# A helical minibinder against Helicobacter DnaK: design review

## The starting design and how it sits

The target is the chaperone protein DnaK from Helicobacter, and the sequence used here may represent only one domain.

Target sequence: MMSDGITQENELEINSNNQNQEPKEVEKMPLNNIQKAKELKNNANLIVRRTDELDKAINKRESLQREFERRIKHLDNKIETLSNNIEELKRK

Starting design, an 81-residue minibinder: SRLDLSSSEQLDAVRTKKKFNKKFIDFIGDEVDIMGAGDKAGAAKLLAYGKKLYDATPKALPQLKANITILIDGLEELINA

Predicted complex (target, then binder):
């Protein structure tokens, strides 16, 4: 028998007052545990959804930024090429 | 206030937070099922998983680690009942 298994005397027996203090839910399971689990699940789901939306927005923003940089570089190269071509035509 | 999208640390943190919250949602679902059935043998297995999830969850997510502890305590309560 482990001392940690006797933690019930330390906390469970004394802290079972939540069950004693809540007569409508004095059933087989503590009301506090069930209500807490539902609250934690709802909060975690919201965090996941908002974080997933944020992650998608961040990834999209990064992708657009890289595409913007590529398109600017492409235009810069085209401008340079056309400028050189015009300069050559002047010599003719 | 705003995320610095040039920081791989901040992007990694966002992805890590989602990853561990998804694992936590699964853990909650399993615990609700175990507690509803009064399944002490299943509770012992789930407790072992819960402790591993706590250790794997980064210190940067202190509220999530605290929430995992709440679920661990519930499983220990059932086992020792």

All structures and mutation effects described here are computed, not measured.

The binder lays its first helix along a helical stretch of the target. At one end, binder Leu3 and Leu5, in the leading loop, join Leu11 in covering target Leu54, Ile58 and Arg61. In the middle, binder Val14 rests on target Thr51 and Asp55, while binder Arg15 and Lys18 form salt bridges with target Asp55 and Asp52, respectively. Binder Lys17 and Asn21 meet target Ile47, and binder Lys22 meets target Val48. Farther along, binder Phe24, Ile25 and Ile28 cover the target from Ala37 to Asn45, and Asn67 on the binder's third helix touches target Leu40.

Each variant is built on the running best, and all mutations are in the binder.

## The leading loop and the long helical face

The first variant is Leu5→Gln/Lys22→Leu, and its predicted classification is strongly affinity-enhancing. Binder Gln5 gives up the leucine's contacts with target Ile58 and Arg61, while binder Ser7 gains packing on target Glu62. Binder Leu22 meets target Val48 as the lysine did, but offers the valine a wholly nonpolar partner. That is a plausible source of the gain, although neither mutation is tested alone. Both are carried forward.

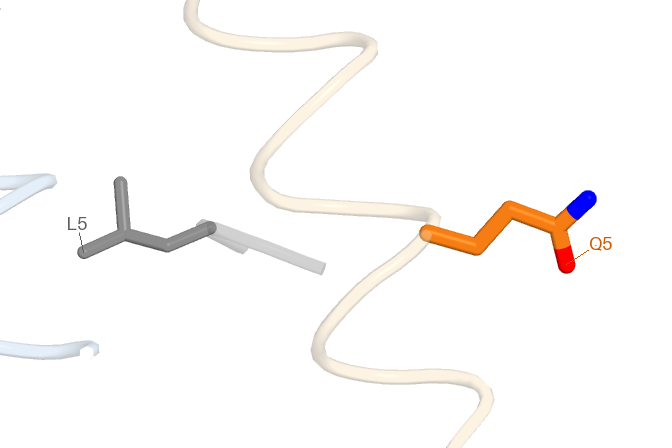
Leu5→Gln, with the old side chain gray and the new one orange; target residues, blue in other close-ups, are too distant to be drawn. Throughout, dashed lines are the polar contacts of just the one model drawn; the discussion ignores those that don't recur across predictions.

When Ser7→Ala/Asn67→Phe is applied, binding is expected to weaken sharply. The complex no longer has a reliable predicted arrangement. Alanine cannot make the hydrogen bonds from binder Ser7 to target Arg61 and Glu62, and phenylalanine may be too large for the space binder Asn67 occupies beside target Leu40. Either could be responsible, and neither is kept.

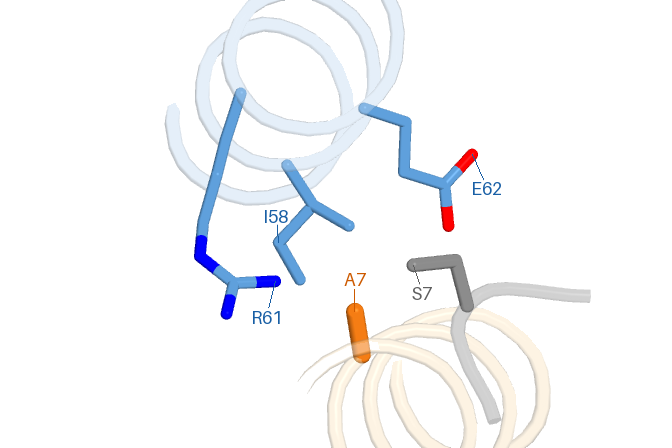
Ser7→Ala beside target Ile58, Arg61 and Glu62.

Relative to the running best, Leu3→Phe/Ile28→Phe seems to strongly disfavor the modelled complex. In the running best, binder Leu3 touches target Gln65, and binder Ile28 fits among target Ala37, Leu40 and Lys41. Both positions stay hydrophobic, so size or shape is the likelier problem, but the variant's placement is too uncertain to tell. It is set aside.

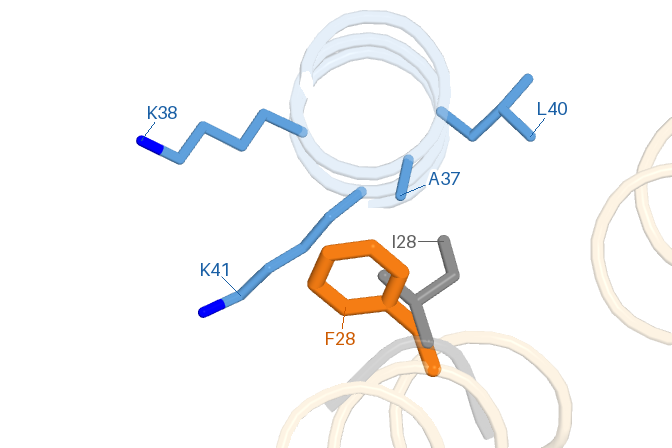
Ile28→Phe among target Ala37, Lys38, Leu40 and Lys41.

Val14→Leu/Met35→Glu is classed as strongly affinity-reducing in the prediction. The binder shifts, and Leu14 only grazes target Thr51 and Leu54, where valine sat against both and Asp55. Binder Glu35 retains target Ile34 but loses the methionine's contacts with Pro30 and Asn33. A longer side chain in a close fit, or a charge on a largely nonpolar patch, could explain the loss. The running best stands.

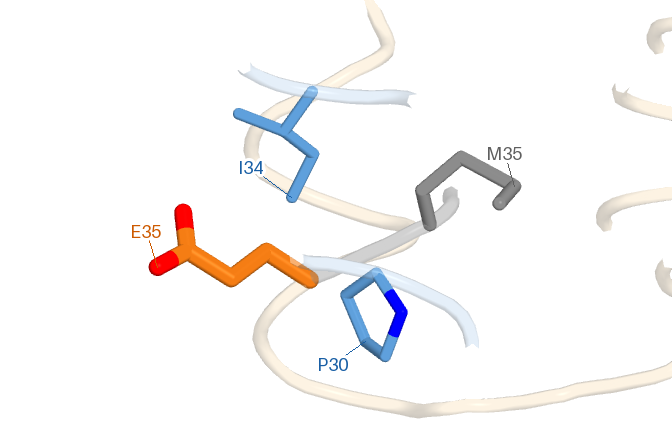
Met35→Glu near target Pro30 and Ile34.

With Leu3→Glu/Ile25→Ala, predicted binding weakens greatly, and the pair is dropped. No dependable docking emerges. Binder Ile25 normally spans target Lys41, Ala44 and Asn45, and alanine probably leaves a gap over the small Ala44. The new charge at binder position 3, formerly against target Gln65, may also contribute.

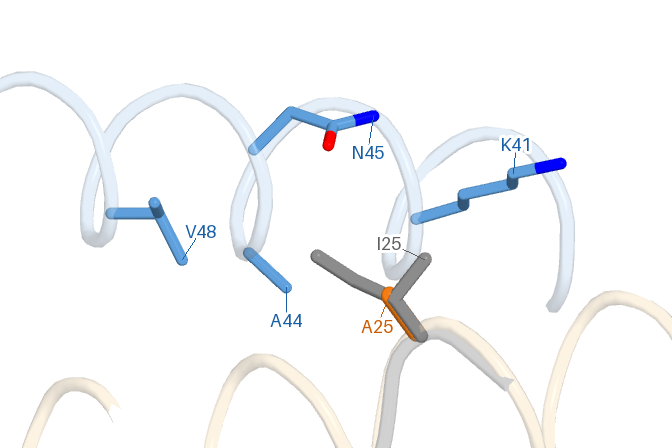
Ile25→Ala, overlaid on the earlier pose, with target Lys41, Ala44, Asn45 and Val48.

Against the running best, Leu11→Phe/Ile28→Glu is predicted to disfavor complex formation heavily. The binder cannot be placed with confidence, so only the old contacts offer clues. Binder Leu11 lies against target Asp55, Ile58 and Asn59, where a ring may fit poorly. Glutamate at binder position 28 could pair with target Lys41, but would also press a charge against nonpolar Ala37 and Leu40. Neither mutation is retained.

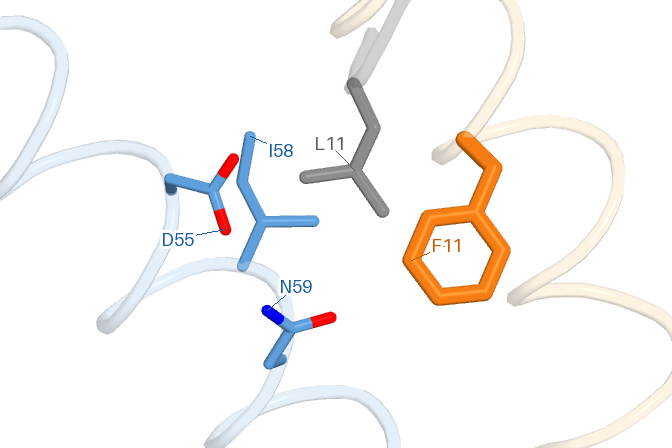
Leu11→Phe, overlaid on the earlier pose, with target Asp55, Ile58 and Asn59.

## The acidic middle of the site and its neighbors

For Gln10→Leu/Lys18→His, the computed result is a large reduction in affinity. Leucine cannot replace the hydrogen bond from binder Gln10 to target Arg61. Histidine, shorter than lysine and mostly uncharged, is unlikely to preserve binder Lys18's salt bridge to target Asp52. Losing these polar links may be why no clear binding mode appears, and the variant is discarded.

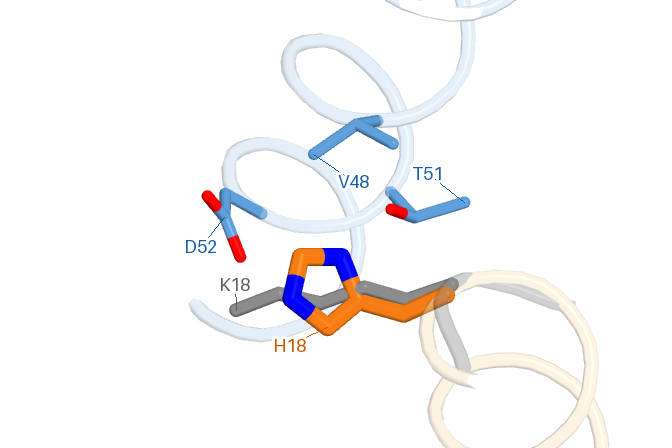
Lys18→His, overlaid on the earlier pose, with target Val48, Thr51 and Asp52.

Once Asp4→His/Val14→Leu is applied, the hold on the target is expected to weaken markedly. Replacing binder Asp4 removes a negative charge near target Glu62, which looks harmless. Binder Leu14 still meets target Thr51 and Leu54 but loses Asp55. A second large setback involving Leu14 suggests that the compact valine fits better, although the mutation is never isolated. The running best is unchanged.

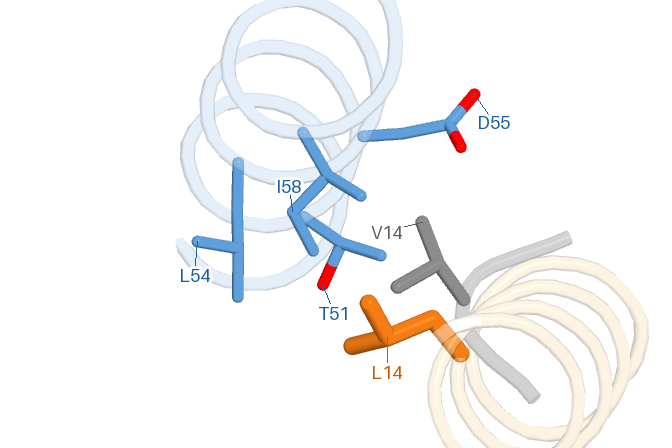
Val14→Leu against target Thr51, Leu54, Asp55 and Ile58.

Compared with the running best, Gln10→Leu/Asn21→Arg seems much less favorable to the modelled complex and is not adopted. Binder Leu10 trades the hydrogen bond to target Arg61 for a glancing touch on Ile58. Binder Arg21 stays on target Ile47, bringing a charge to a nonpolar partner. Binder Val14 also loses target Thr51 and Asp55, and new contacts with target Met29 apparently fail to compensate.

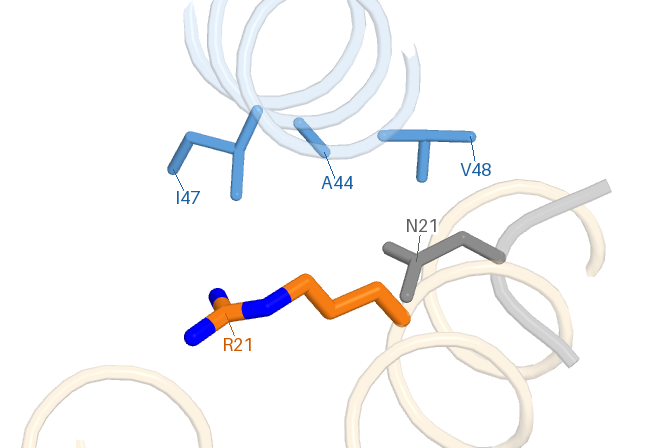
Asn21→Arg beside target Ala44, Ile47 and Val48.

## Around target Leu54 and Ile58

The variant Arg2→Phe/Gly36→Lys is predicted to be affinity-enhancing. Binder Arg2 had no stable partner, whereas Phe2 lies on target Leu54 and Ile58, a hydrophobic surface well suited to an aromatic ring. Binder Gly36 only brushed target Ile34, and Lys36 now sits near the like charge of target Lys38. The chemistry points to Phe2 as the likelier benefit, but the effects are not separated. Both mutations enter the running best.

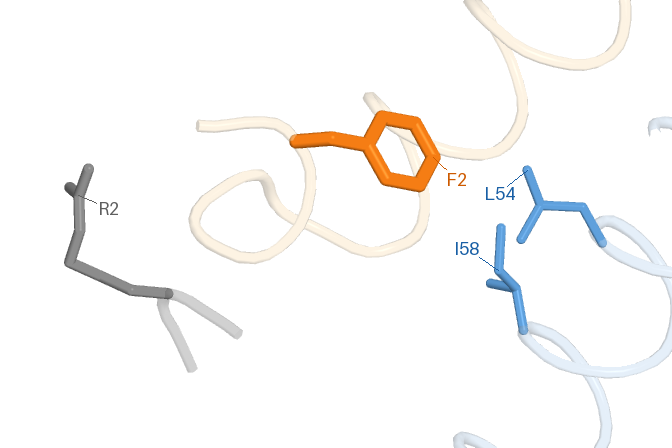
Arg2→Phe with target Leu54 and Ile58.

When Gln10→Val/Arg15→Tyr is introduced, computed binding weakens steeply. Binder Val10 reaches target Ile58 but cannot hydrogen-bond to Arg61, and binder Tyr15 finds no lasting contact in place of the salt bridge to target Asp55. Binder Ser7 also loses its bond to target Arg61, and binder Phe2 slips off target Leu54. Added nonpolar packing seems a poor exchange for these links, and the pair is left behind.

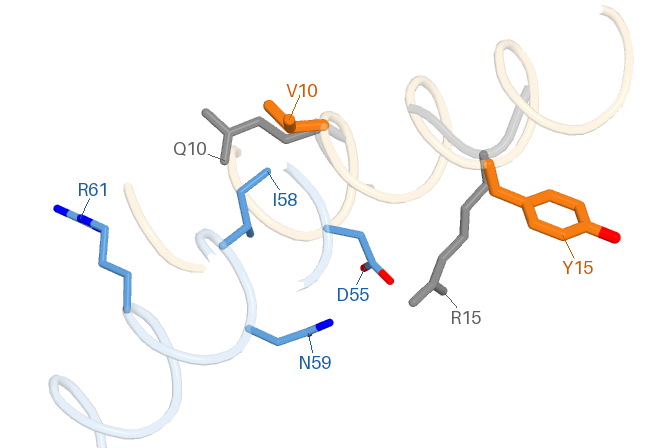
Gln10→Val/Arg15→Tyr with target Asp55, Ile58, Asn59 and Arg61.

## The patches at target Leu40 and Thr51

Relative to the running best, Ile28→Glu/Leu71→Glu is expected to strongly disfavor association, and it is not kept. The prediction yields no trustworthy complex. Binder Ile28 covers target Ala37 and Leu40, with binder Leu71 at the fringe of the same patch. Glutamates here would be costly to shield from water and might also disturb the packing between the binder's own helices.

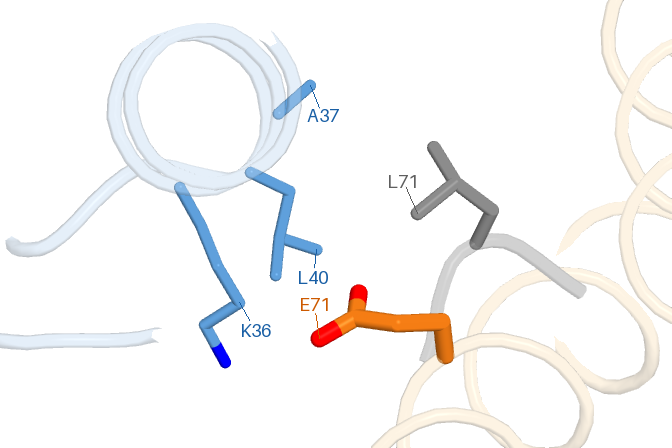
Leu71→Glu, overlaid on the earlier pose, with target Lys36, Ala37 and Leu40.

Ile28→Phe/Glu77→Asp is classed as affinity-reducing in the model. Binder Phe28 keeps target Ala37 and Lys41 but exchanges Leu40 for Lys38, suggesting that the ring cannot sit where isoleucine does. The shorter Asp77 loses the binder's hydrogen bond to target Asn33. Either change could account for the decline, and neither goes forward.

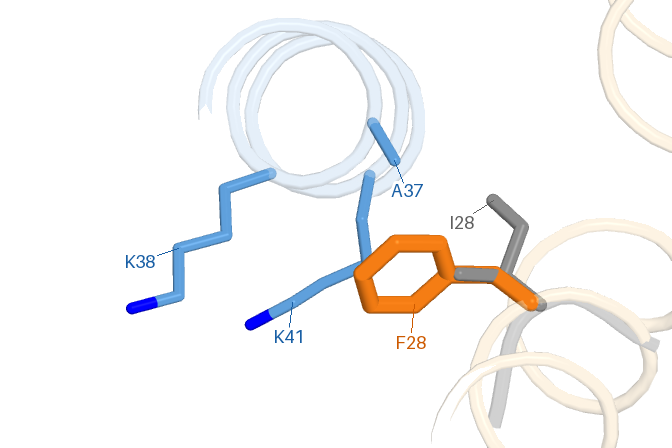
Ile28→Phe beside target Ala37, Lys38 and Lys41.

With Val14→Trp/Met35→Arg in place, binding is predicted to be far weaker. The binder moves, leaving Trp14 skimming target Ile47 and Thr51 and binder Arg35 scarcely reaching target Asn33. Binder Ser7 and Gln10 both lose their hydrogen bonds to target Arg61. This fits a shortage of room at binder position 14, although losing the methionine's packing on target Ile34 may matter too. The running best stays.

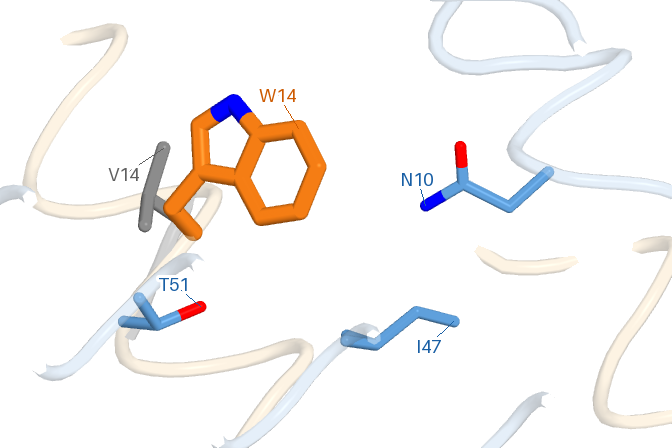
Val14→Trp with target Asn10, Ile47 and Thr51.

Set against the running best, Ile28→Leu/Asn67→Val appears to greatly disfavor the computed complex and is dropped. Both original binder residues touch target Leu40, so altered branching or the loss of the amide might upset that junction. With no reliable placement of the variant, however, the contacts do not explain so large an effect.

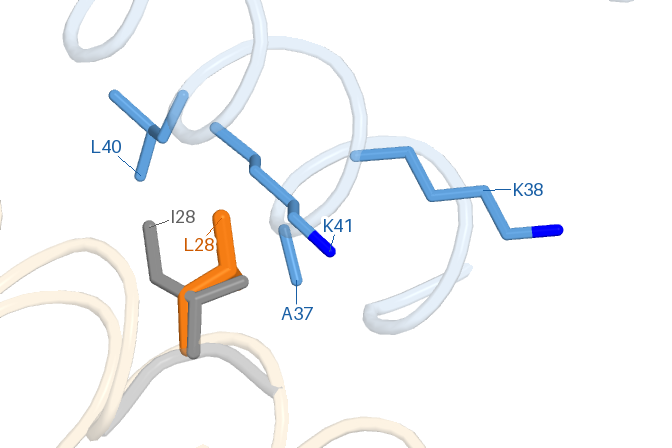
Ile28→Leu, overlaid on the earlier pose, with target Ala37, Lys38, Leu40 and Lys41.

For Gln10→Arg/Ile28→Ala, the predicted classification is roughly affinity-neutral. Binder Arg10 gives up the hydrogen bond to target Arg61 and sits near its positive charge, but gains a salt bridge with target Glu62. Binder Ala28 retains only target Lys41, while binder Val32 picks up target Ala37 and Lys38, and binder Phe24 gains target Ala44. Gains and losses may cancel, and the running best is not replaced.

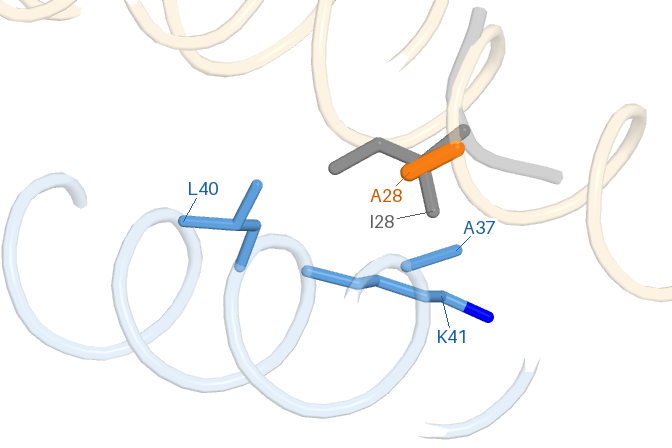
Ile28→Ala with target Ala37, Leu40 and Lys41.

## The whole interface

The best design overall carries Arg2→Phe/Leu5→Gln/Lys22→Leu/Gly36→Lys. Its interface is confidently modelled, and it is predicted to bind far better than the start.

Final sequence: SFLDQSSSEQLDAVRTKKKFNLKFIDFIGDEVDIMKAGDKAGAAKLLAYGKKLYDATPKALPQLKANITILIDGLEELINA

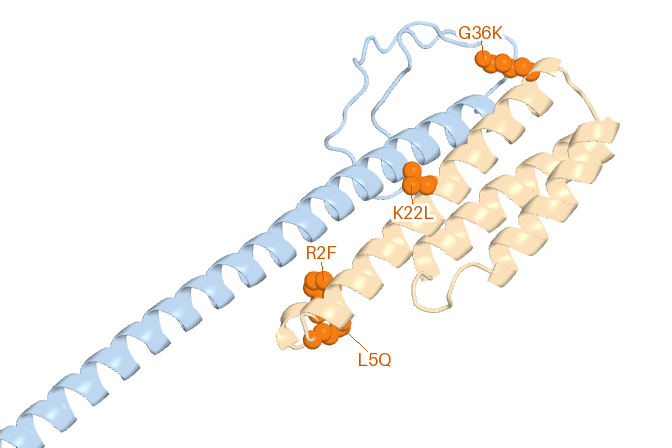
The final complex, with the target pale blue, the binder pale orange and the side chains that differ from the start as orange spheres.

## What this target wants from a binder

The predictions favor a long helix, with its leading loop, that covers the target's nonpolar surfaces. Binder Phe2 and Leu11 cover the region of target Leu54 and Ile58, binder Leu22 meets target Val48, and binder Phe24, Ile25 and Ile28 spread over target Ala37, Leu40 and Ala44. Binder Met35 extends the cover to target Ile34. At binder position 14, compact valine appears preferable to leucine or tryptophan.

They also favor polar partners with enough reach: binder Arg15 and Lys18 for target Asp55 and Asp52, binder Ser7 and Gln10 around target Arg61 and Glu62, and binder Glu77 for target Asn33.

Variants that trade those links for nonpolar side chains fare poorly, as do those that enlarge binder Leu11, shrink Ile25, put a charge at position 35 or make Asn67 hydrophobic. At binder position 28, glutamate, phenylalanine and leucine appear only in poorer variants, while alanine is tolerated alongside Arg10. Because every variant pairs two mutations, each of these single-position preferences remains an inference.